Nanobody design against MSS4

A phenylalanine on a short helix of MSS4, a mammalian guanine nucleotide exchange factor, lay among the aromatic side chains of the starting nanobody. None of these binders was made or assayed, and all structures and binding effects are computed predictions.

Target sequence: MEPCELQNELVSAEGRNRKAVLCQRCGSRVLQPGTALFSRRQLFLPSMRKKPDLVDGSNPDGDVLEEHWLVNDMFIFENVGFTKDVGNVKFLVCADCEIGPIGWHCLDDKNSFYVALERVSHE

Starting nanobody: QLQLVESGGGLVQAGGSLRLSCTASGSANQMGWFRQGPGKEREFVAYIKFKSGSTYYADSVKGRFTISRDNAKNTLYLQMNSLKSEDTAVYYCAAKRFIRGRIHSVWGKGTRVTVSS

Computed backbone of the complex, before any changes:
Amino acid sequence: MEPCELQNELVSAEGRNRKAVLCQRCGSRVLQPGTALFSRRQLFLPSMRKKPDLVDGSNPDGDVLEEHWLVNDMFIFENVGFTKDVGNVKFLVCADCEIGPIGWHCLDDKNSFYVALERVSHE
Amino acid sequence: QLQLVESGGGLVQAGGSLRLSCTASGSANQMGWFRQGPGKEREFVAYIKFKSGSTYYADSVKGRFTISRDNAKNTLYLQMNSLKSEDTAVYYCAAKRFIRGRIHSVWGKGTRVTVSS
């Protein structure tokens, strides 16, 4: 049995999202099925809130999350917003209701955007 | 509301060529194409950034497909050459608008391309 089959409900045999990725709060579509790649990476995301105002040098509450949808170009996103820079990172938010962070982006790695599986719904 | 209308789909023999068009009712920051083949998931094909003119392609179509635009007609084109049976899909035009640091997408209804042996 392939490792991707153990996560068969959400992850295809090619490692892609089987389902659309949606905002948990408002249902806005963030990603179409098949457009992102499953990725394991330990990333700290501050606790979710509406219109997060994250600042460099603060130490907010949050979680280290390990499972992400990796997107390799901003064009692929259906709807997404970004926070201000926090050091070399931008966090991702829902474009419509502004709840987040739902994801993480390092400014030094222009083609890598991560959306946390725990912070979105799948339909 | 921005609207996109695709055209140019049809039946074509393998090795042939076809040009898709997408006419937009307003401006966008980026436009491009996705496609969805029978029993497959929607996949990225190509896009163009309107300000810079930079173009980007999926590996599966690089060298065979060319994306271009006509700003006067508000129209995006996809020239598809050396077509293969695996290019059979519904092709969707997509536009991205950047509003206050947010990306919002608009989609067309799609145009069908069938590549026969």
């Amino acid at each position: 049995m392939e490792p991707c089959e153990l996560q068969n409900e959400l992850v295809s045999a090619e490692g892609r999202n089987r389902k659309a990725v949606l905002c948990q709060r408002c249902g806005s579509r963030v990603l179409q099925p098949g457009t992102a790649l499953f990725s394991r990476r330990q990333l700290f995301l501050p606790s979710m809130r509406k219109k997060p105002d994250l600042v460099d040098g603060s130490n907010p509450d949050g979680d280290v999350l390990e499972e992400h949808w990796l997107v390799n170009d901003m064009f692929i996103f259906e709807n997404v917003g970004f926070t201000k820079d926090v050091g070399n990172v931008k966090f991702l938010v829902c474009a419509d209701c502004e709840i987040g962070p739902i994801g993480w982006h390092c400014l030094d790695d222009k083609n890598s955007f991560y959306v946390a599986l725990e912070r979105v719904s799948h339909e | 509301q921005l609207q996109l209308v695709e055209s140019g789909g049809g039946l074509v023999q393998a090795g042939g060529s076809l040009r898709l068009s997408c006419t937009a009712s307003g401006s966008a920051n980026q436009m491009g194409w996705f496609r969805q083949g029978p029993g497959k998931e929607r996949e990225f094909v190509a896009y163009i950034k309107f300000k810079s003119g930079s173009t980007y392609y999926a590996d599966s179509v690089k060298g065979r497909f060319t994306i271009s635009r006509d700003n006067a007609k508000n129209t995006l084109y996809l020239q598809m050459n050396s077509l293969k049976s695996e290019d059979t899909a519904v092709y969707y035009c997509a536009a991205k608008r950047f509003i206050r640091g947010r990306i919002h997408s608009v989609w067309g209804k799609g145009t069908r391309v069938t590549v026969s042996s």

Numbering is sequential along each chain and follows no antibody scheme. The phenylalanine, target F75, was surrounded by binder Q30, F34, F44, Y47 and K96. The binder's CDR3 loop ran alongside target E78 to G81, pairing through backbone hydrogen bonds. Each trial was built on and compared with the best design so far, called the template.

Trial 1 made the CDR3 swaps K96Y, R102Y and S105R and was inferior by the score. Binder K96 had hydrogen-bonded to the backbone of target F75 and F77, R102 had formed a salt bridge with target E98, and S105 had bonded to the target backbone at F77 and E78. The variant could not be placed reliably, leaving the cause open.

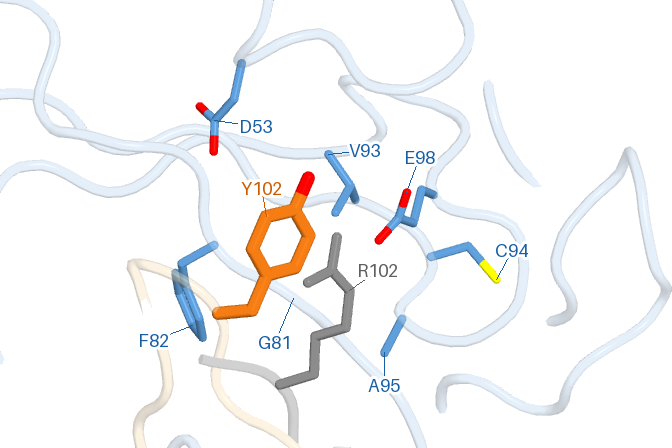
Binder R102Y is shown near target G81, A95 and E98, with the old side chain gray, the new one orange and target residues blue. Only one of the repeated predictions is pictured each time, with dashes for its possible hydrogen bonds; the text goes by what most predictions agree on, which may be fewer bonds.

Trial 2, Y47I with I103F, was predicted to impair binding. Binder Y47, at the edge of CDR2, had hydrogen-bonded to target D73 and leaned on F75, while binder I103 had rested against target M74 and V80. No dependable pose emerged, but losing one ring or having to accommodate another could have been responsible.

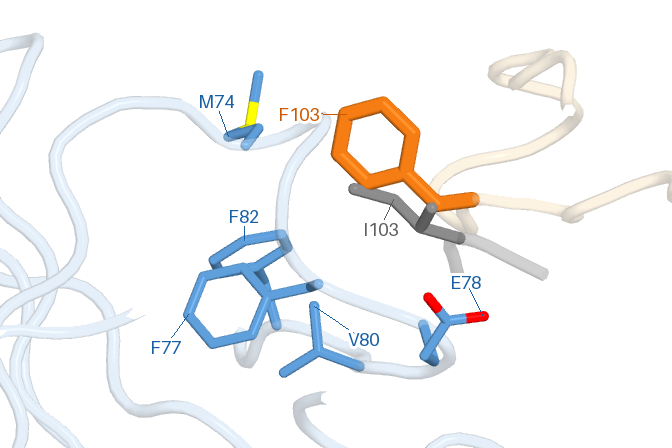
Binder I103F is shown with target M74, F77, V80 and F82.

In trial 3, G101D and R102L proved far superior by the score and entered the template. Binder G101 had only grazed the target, whereas D101 lay against target F82 and paired with its backbone. Binder L102 kept contact with target E98 without the salt bridge, and binder H104 gained a hydrogen bond to the backbone of target A95. Longer strand pairing may have outweighed the lost charge pair, though neither swap was tried alone.

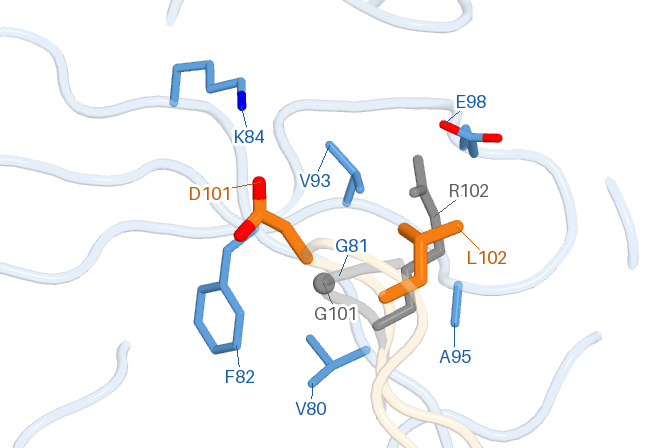
Binder R102L and G101D are shown beside target G81, F82 and E98.

Trial 4 combined Y47F, K96Y and D101F, which were predicted to impair binding severely. The swaps removed the hydroxyl that had reached target D73, the amine that had bonded to the target backbone, and the aspartate beside target F82. Those polar losses were plausible causes, but the modelled complex was too uncertain to tell.

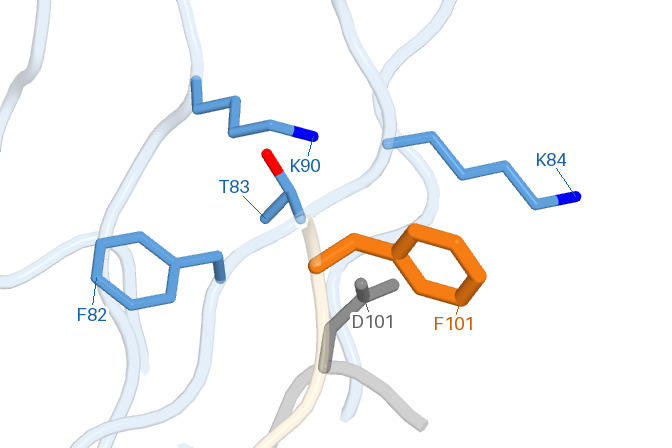
Binder D101F is shown near target F82, T83 and K84.

With I103L and H104R, trial 5 was far inferior by the score. Binder L103 kept the backbone bond to target V80 and contact with M74, but no longer nestled against V80 or F82. Binder R104 replaced the histidine's hydrogen bond to target D96 with a salt bridge, while binder L102 came away from target E98. The new charge pair apparently did not make up for the looser fit.

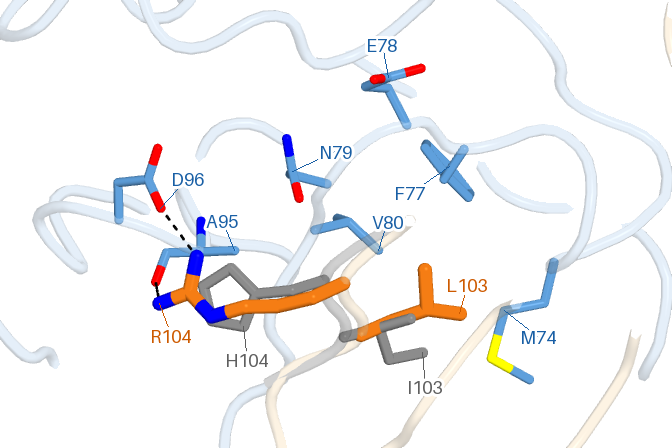
Binder I103L and H104R are shown with target M74, V80, A95 and D96.

Trial 6 introduced Y47V, K96N and D101L and was predicted to impair binding greatly. Valine could not reproduce the tyrosine's bond to target D73, and asparagine was probably too short to reach the backbone of target F75 and F77 as lysine had. Without a trustworthy pose, the leucine's effect beside target F82 was unknown.

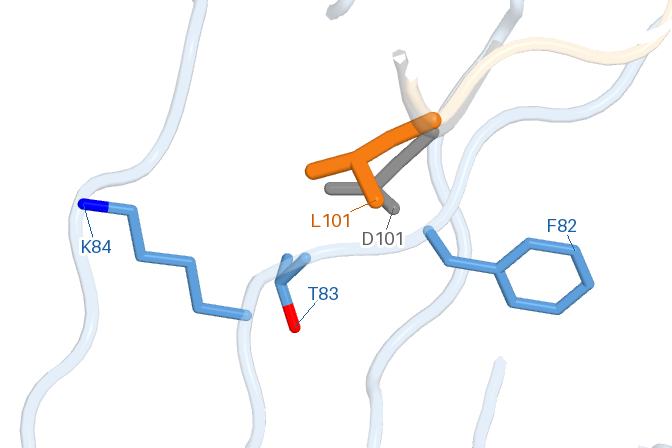
Binder D101L is shown beside target F82, T83 and K84.

Trial 7, carrying D101G, I103L and H104R, came out inferior by the score. Binder G101 kept the backbone bond to target F82 but lost the packing there. Binder L103 touched target M74, F75, F77 and V80, binder R104 again paired with target D96, and binder L102 again left target E98. The loss was milder than in trial 5, which differed only at position 101, so aspartate offered no advantage over glycine in this setting.

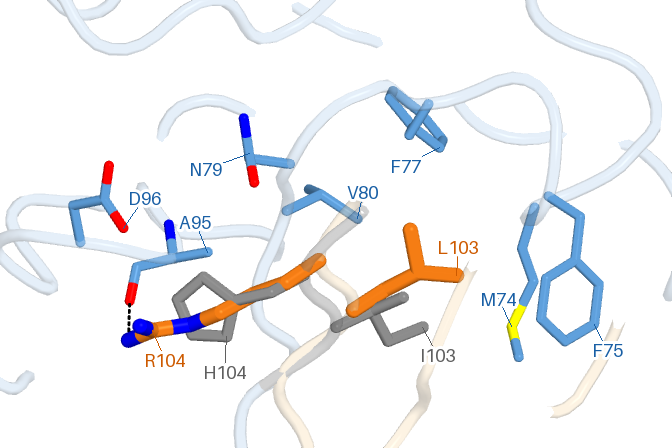
Binder I103L and H104R are shown among target M74, F77, V80 and D96.

In trial 8, A94L, F98Y and L102F were predicted to impair binding sharply. Binder L94, at the base of CDR3, gained contact with target F75, and binder Y98 only brushed target M74, as F98 had. Binder F102 spread over target G81, A95 and E98, but binder H104 lost its bonds to target A95 and D96, and binder D101 its packing against target F82. The larger ring may have displaced its neighbours.

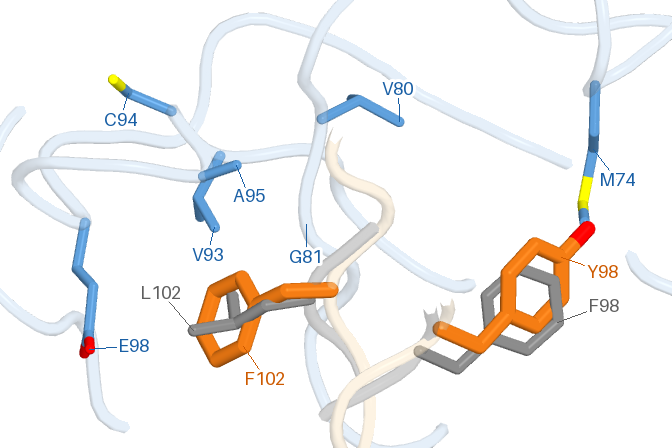
Binder L102F and F98Y are shown with target M74, G81, A95 and E98.

Trial 9 used Y47W, K96L and H104W and was much inferior by the score. All the replaced side chains had made hydrogen bonds, to target D73, the F75 and F77 backbone, and A95 and D96 respectively. Greasier substitutes probably suited these polar partners poorly, although no reliable complex was available to confirm it.

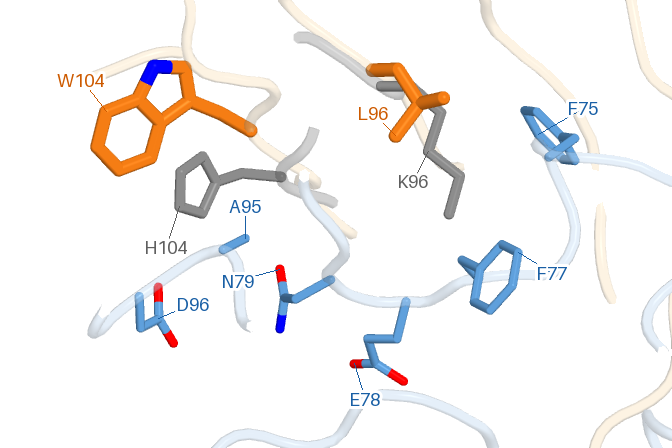
Binder H104W and K96L, laid onto the template's pose, are shown near target F75, F77, A95 and D96.

The swaps of trial 10, Y56L and D101L, were predicted to impair binding. Binder Y56, just past CDR2, had skimmed target D73, and leucine there made no lasting contact. Binder L101 kept the backbone bond to target F82 and extended its packing to T83 and K84. These contacts did not readily explain the loss.

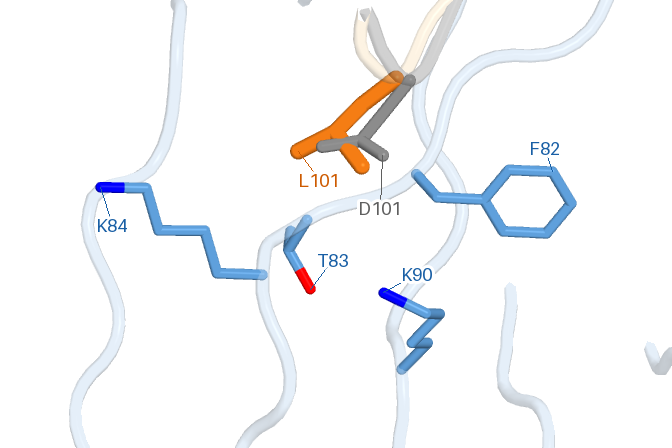
Binder D101L is shown with target F82, T83, K84 and K90.

Trial 11 paired D101A with L102Y and was far inferior by the score. Binder A101 retained only the backbone bond to target F82. Binder Y102 covered target G81, A95 and E98 and hydrogen-bonded to E98, yet binder H104 lost its bonds to target A95 and D96. This echoed trial 8, suggesting that a ring at 102 competed with the histidine for room.

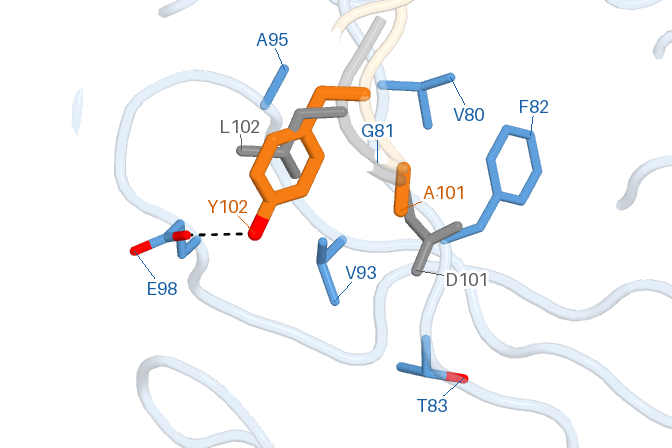
Binder L102Y and D101A are shown beside target F82, A95 and E98.

Trial 12 brought in Q30M, I99R and I103L, which were predicted to improve binding and were carried forward. Binder M30, in CDR1, met target F75 as glutamine had, but with a less polar side chain suited to the ring. Position 99 had no stable contact before or after. Binder L103 held on to target V80, while binder F98 settled against target M74 and F82, which I103 had touched. No swap could be credited alone, but tolerance of L103 here made H104R the likelier liability in trials 5 and 7.

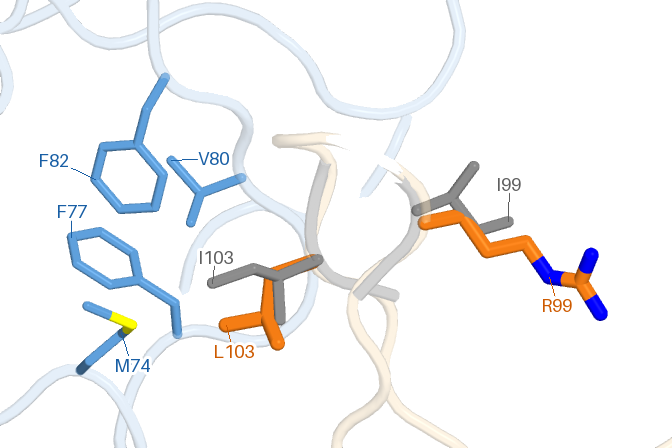
Binder I103L and I99R are shown near target M74, V80 and F82.

In trial 13, Y47D, F98Y and H104Y left the design far inferior by the score. Aspartate at 47 removed a ring from target F75 and may have repelled target D73. The other swaps added a hydroxyl near nonpolar target M74 and F82 and replaced the histidine bonded to target A95 and D96. The new contacts could not be modelled with confidence.

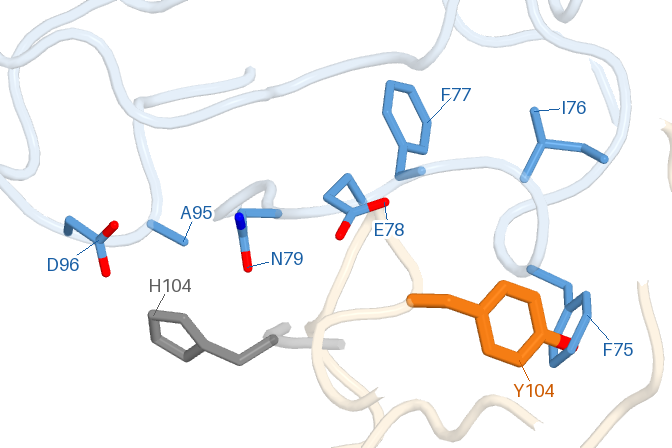
Binder H104Y, laid onto the template's pose, is shown with target N79, A95 and D96.

Trial 14, M31D with F98E, was predicted to impair binding heavily. Binder M31 had made only glancing contact with target F75, while binder F98 had covered target M74 and F82. The variant's placement was uncertain, but a charge would be expected to suit that greasy patch badly, and D31 may have disturbed the nanobody's own fold.

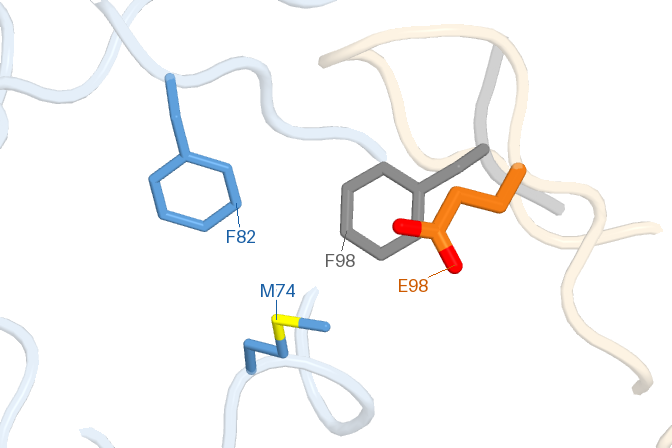
Binder F98E is shown beside target M74 and F82.

Trial 15 made the swaps M31V, Y47F and K96F and was inferior by the score by a wide margin. Binder F47 and F96 both touched target F75, but the hydrogen bonds to target D73 and the F75 and F77 backbone were gone, and binder V31 made no persistent contact. Binder F44 and F98 lost their packing, while binder Q36 and E41 found new partners in target G34, R16 and N72. The nanobody seemed to have shifted without its polar anchors.

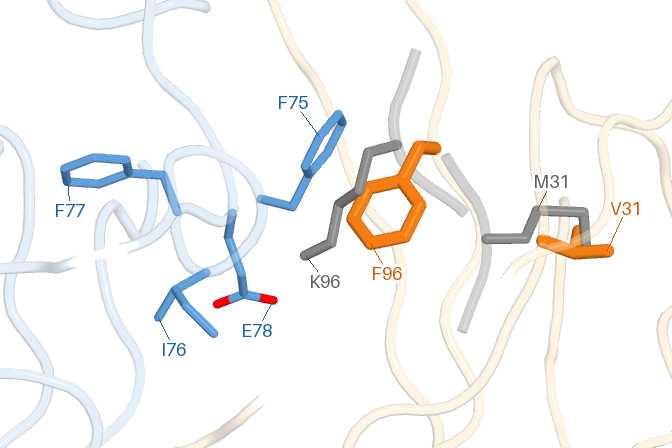
Binder K96F and M31V are shown near target F75, I76 and F77.

With F50V, R97I and F98I, trial 16 was superior by the score and became the template. Binder positions 50, in CDR2, and 97 had no consistent target contact in either form. Binder I98 kept target M74 but gave up F82, binder L103 gained target F77, and binder S105 lost a backbone bond to target N79. The contacts offered no clear reason for the gain, which may have come from loop shape.

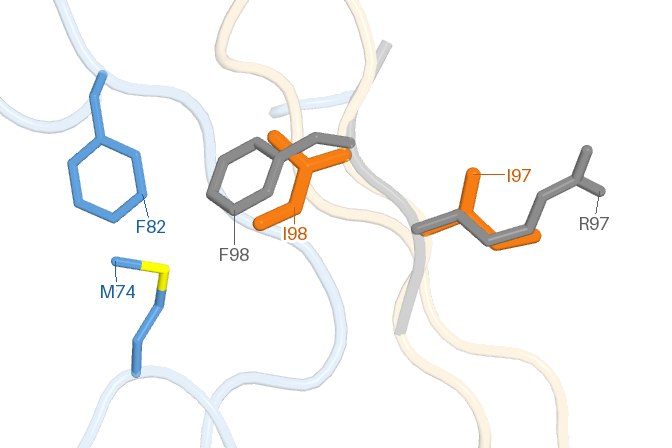
Binder F98I and R97I are shown with target M74 and F82.

Trial 17 applied L102N, L103F and H104Q and was predicted to impair binding strongly. The old residues had touched target E98, the M74, F77 and V80 patch, and A95 and D96 respectively. As in trial 2, a variant with F103 yielded no credible pose, hinting at crowding, though other swaps accompanied it both times.

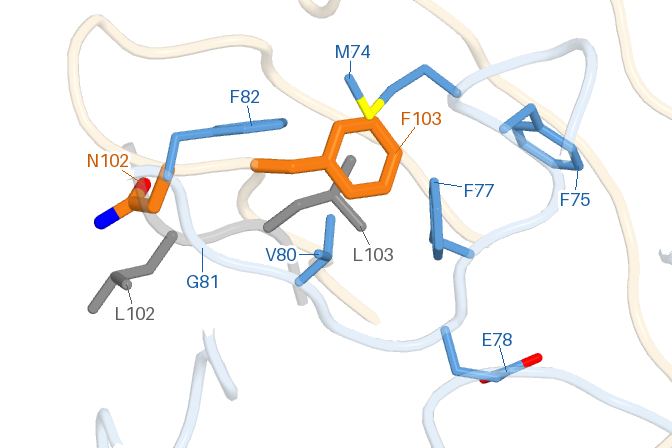
Binder L103F and L102N are shown among target M74, F77, V80 and G81.

The best design overall came from trial 16 and was far superior to the start by the score. It carried Q30M, F50V, R97I, F98I, I99R, G101D, R102L and I103L, and its interface was predicted with confidence.

Final nanobody: QLQLVESGGGLVQAGGSLRLSCTASGSANMMGWFRQGPGKEREFVAYIKVKSGSTYYADSVKGRFTISRDNAKNTLYLQMNSLKSEDTAVYYCAAKIIRRDLLHSVWGKGTRVTVSS

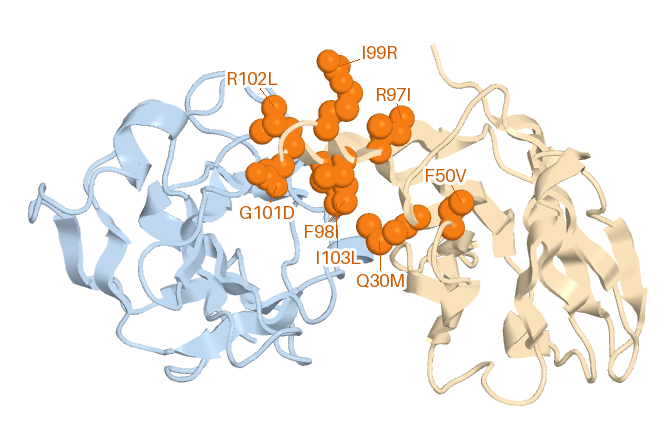
The final complex is shown with the target pale blue, the binder pale orange and side chains that differ from the start as orange spheres.

The predictions favored enclosing target F75 with binder M30, F34, F44, Y47 and K96, keeping the tyrosine's bond to target D73 and the lysine's bonds to the target backbone. They also favored CDR3 backbone pairing from binder 101, 103 and 105 to target F82, V80 and E78. The preferred binder side chains were aspartate at 101, leucine at 102, aliphatic residues at 98 and 103 beside target M74, histidine at 104 for target A95 and D96, and S105 and W107 against target E78.

The predictions disfavored designs that replaced binder Y47, K96 or H104, put rings at 102 or 103, or put tyrosine or glutamate at 98, although these swaps always came with others. Extra packing or a new salt bridge did not rescue variants that gave up the existing side-chain hydrogen bonds.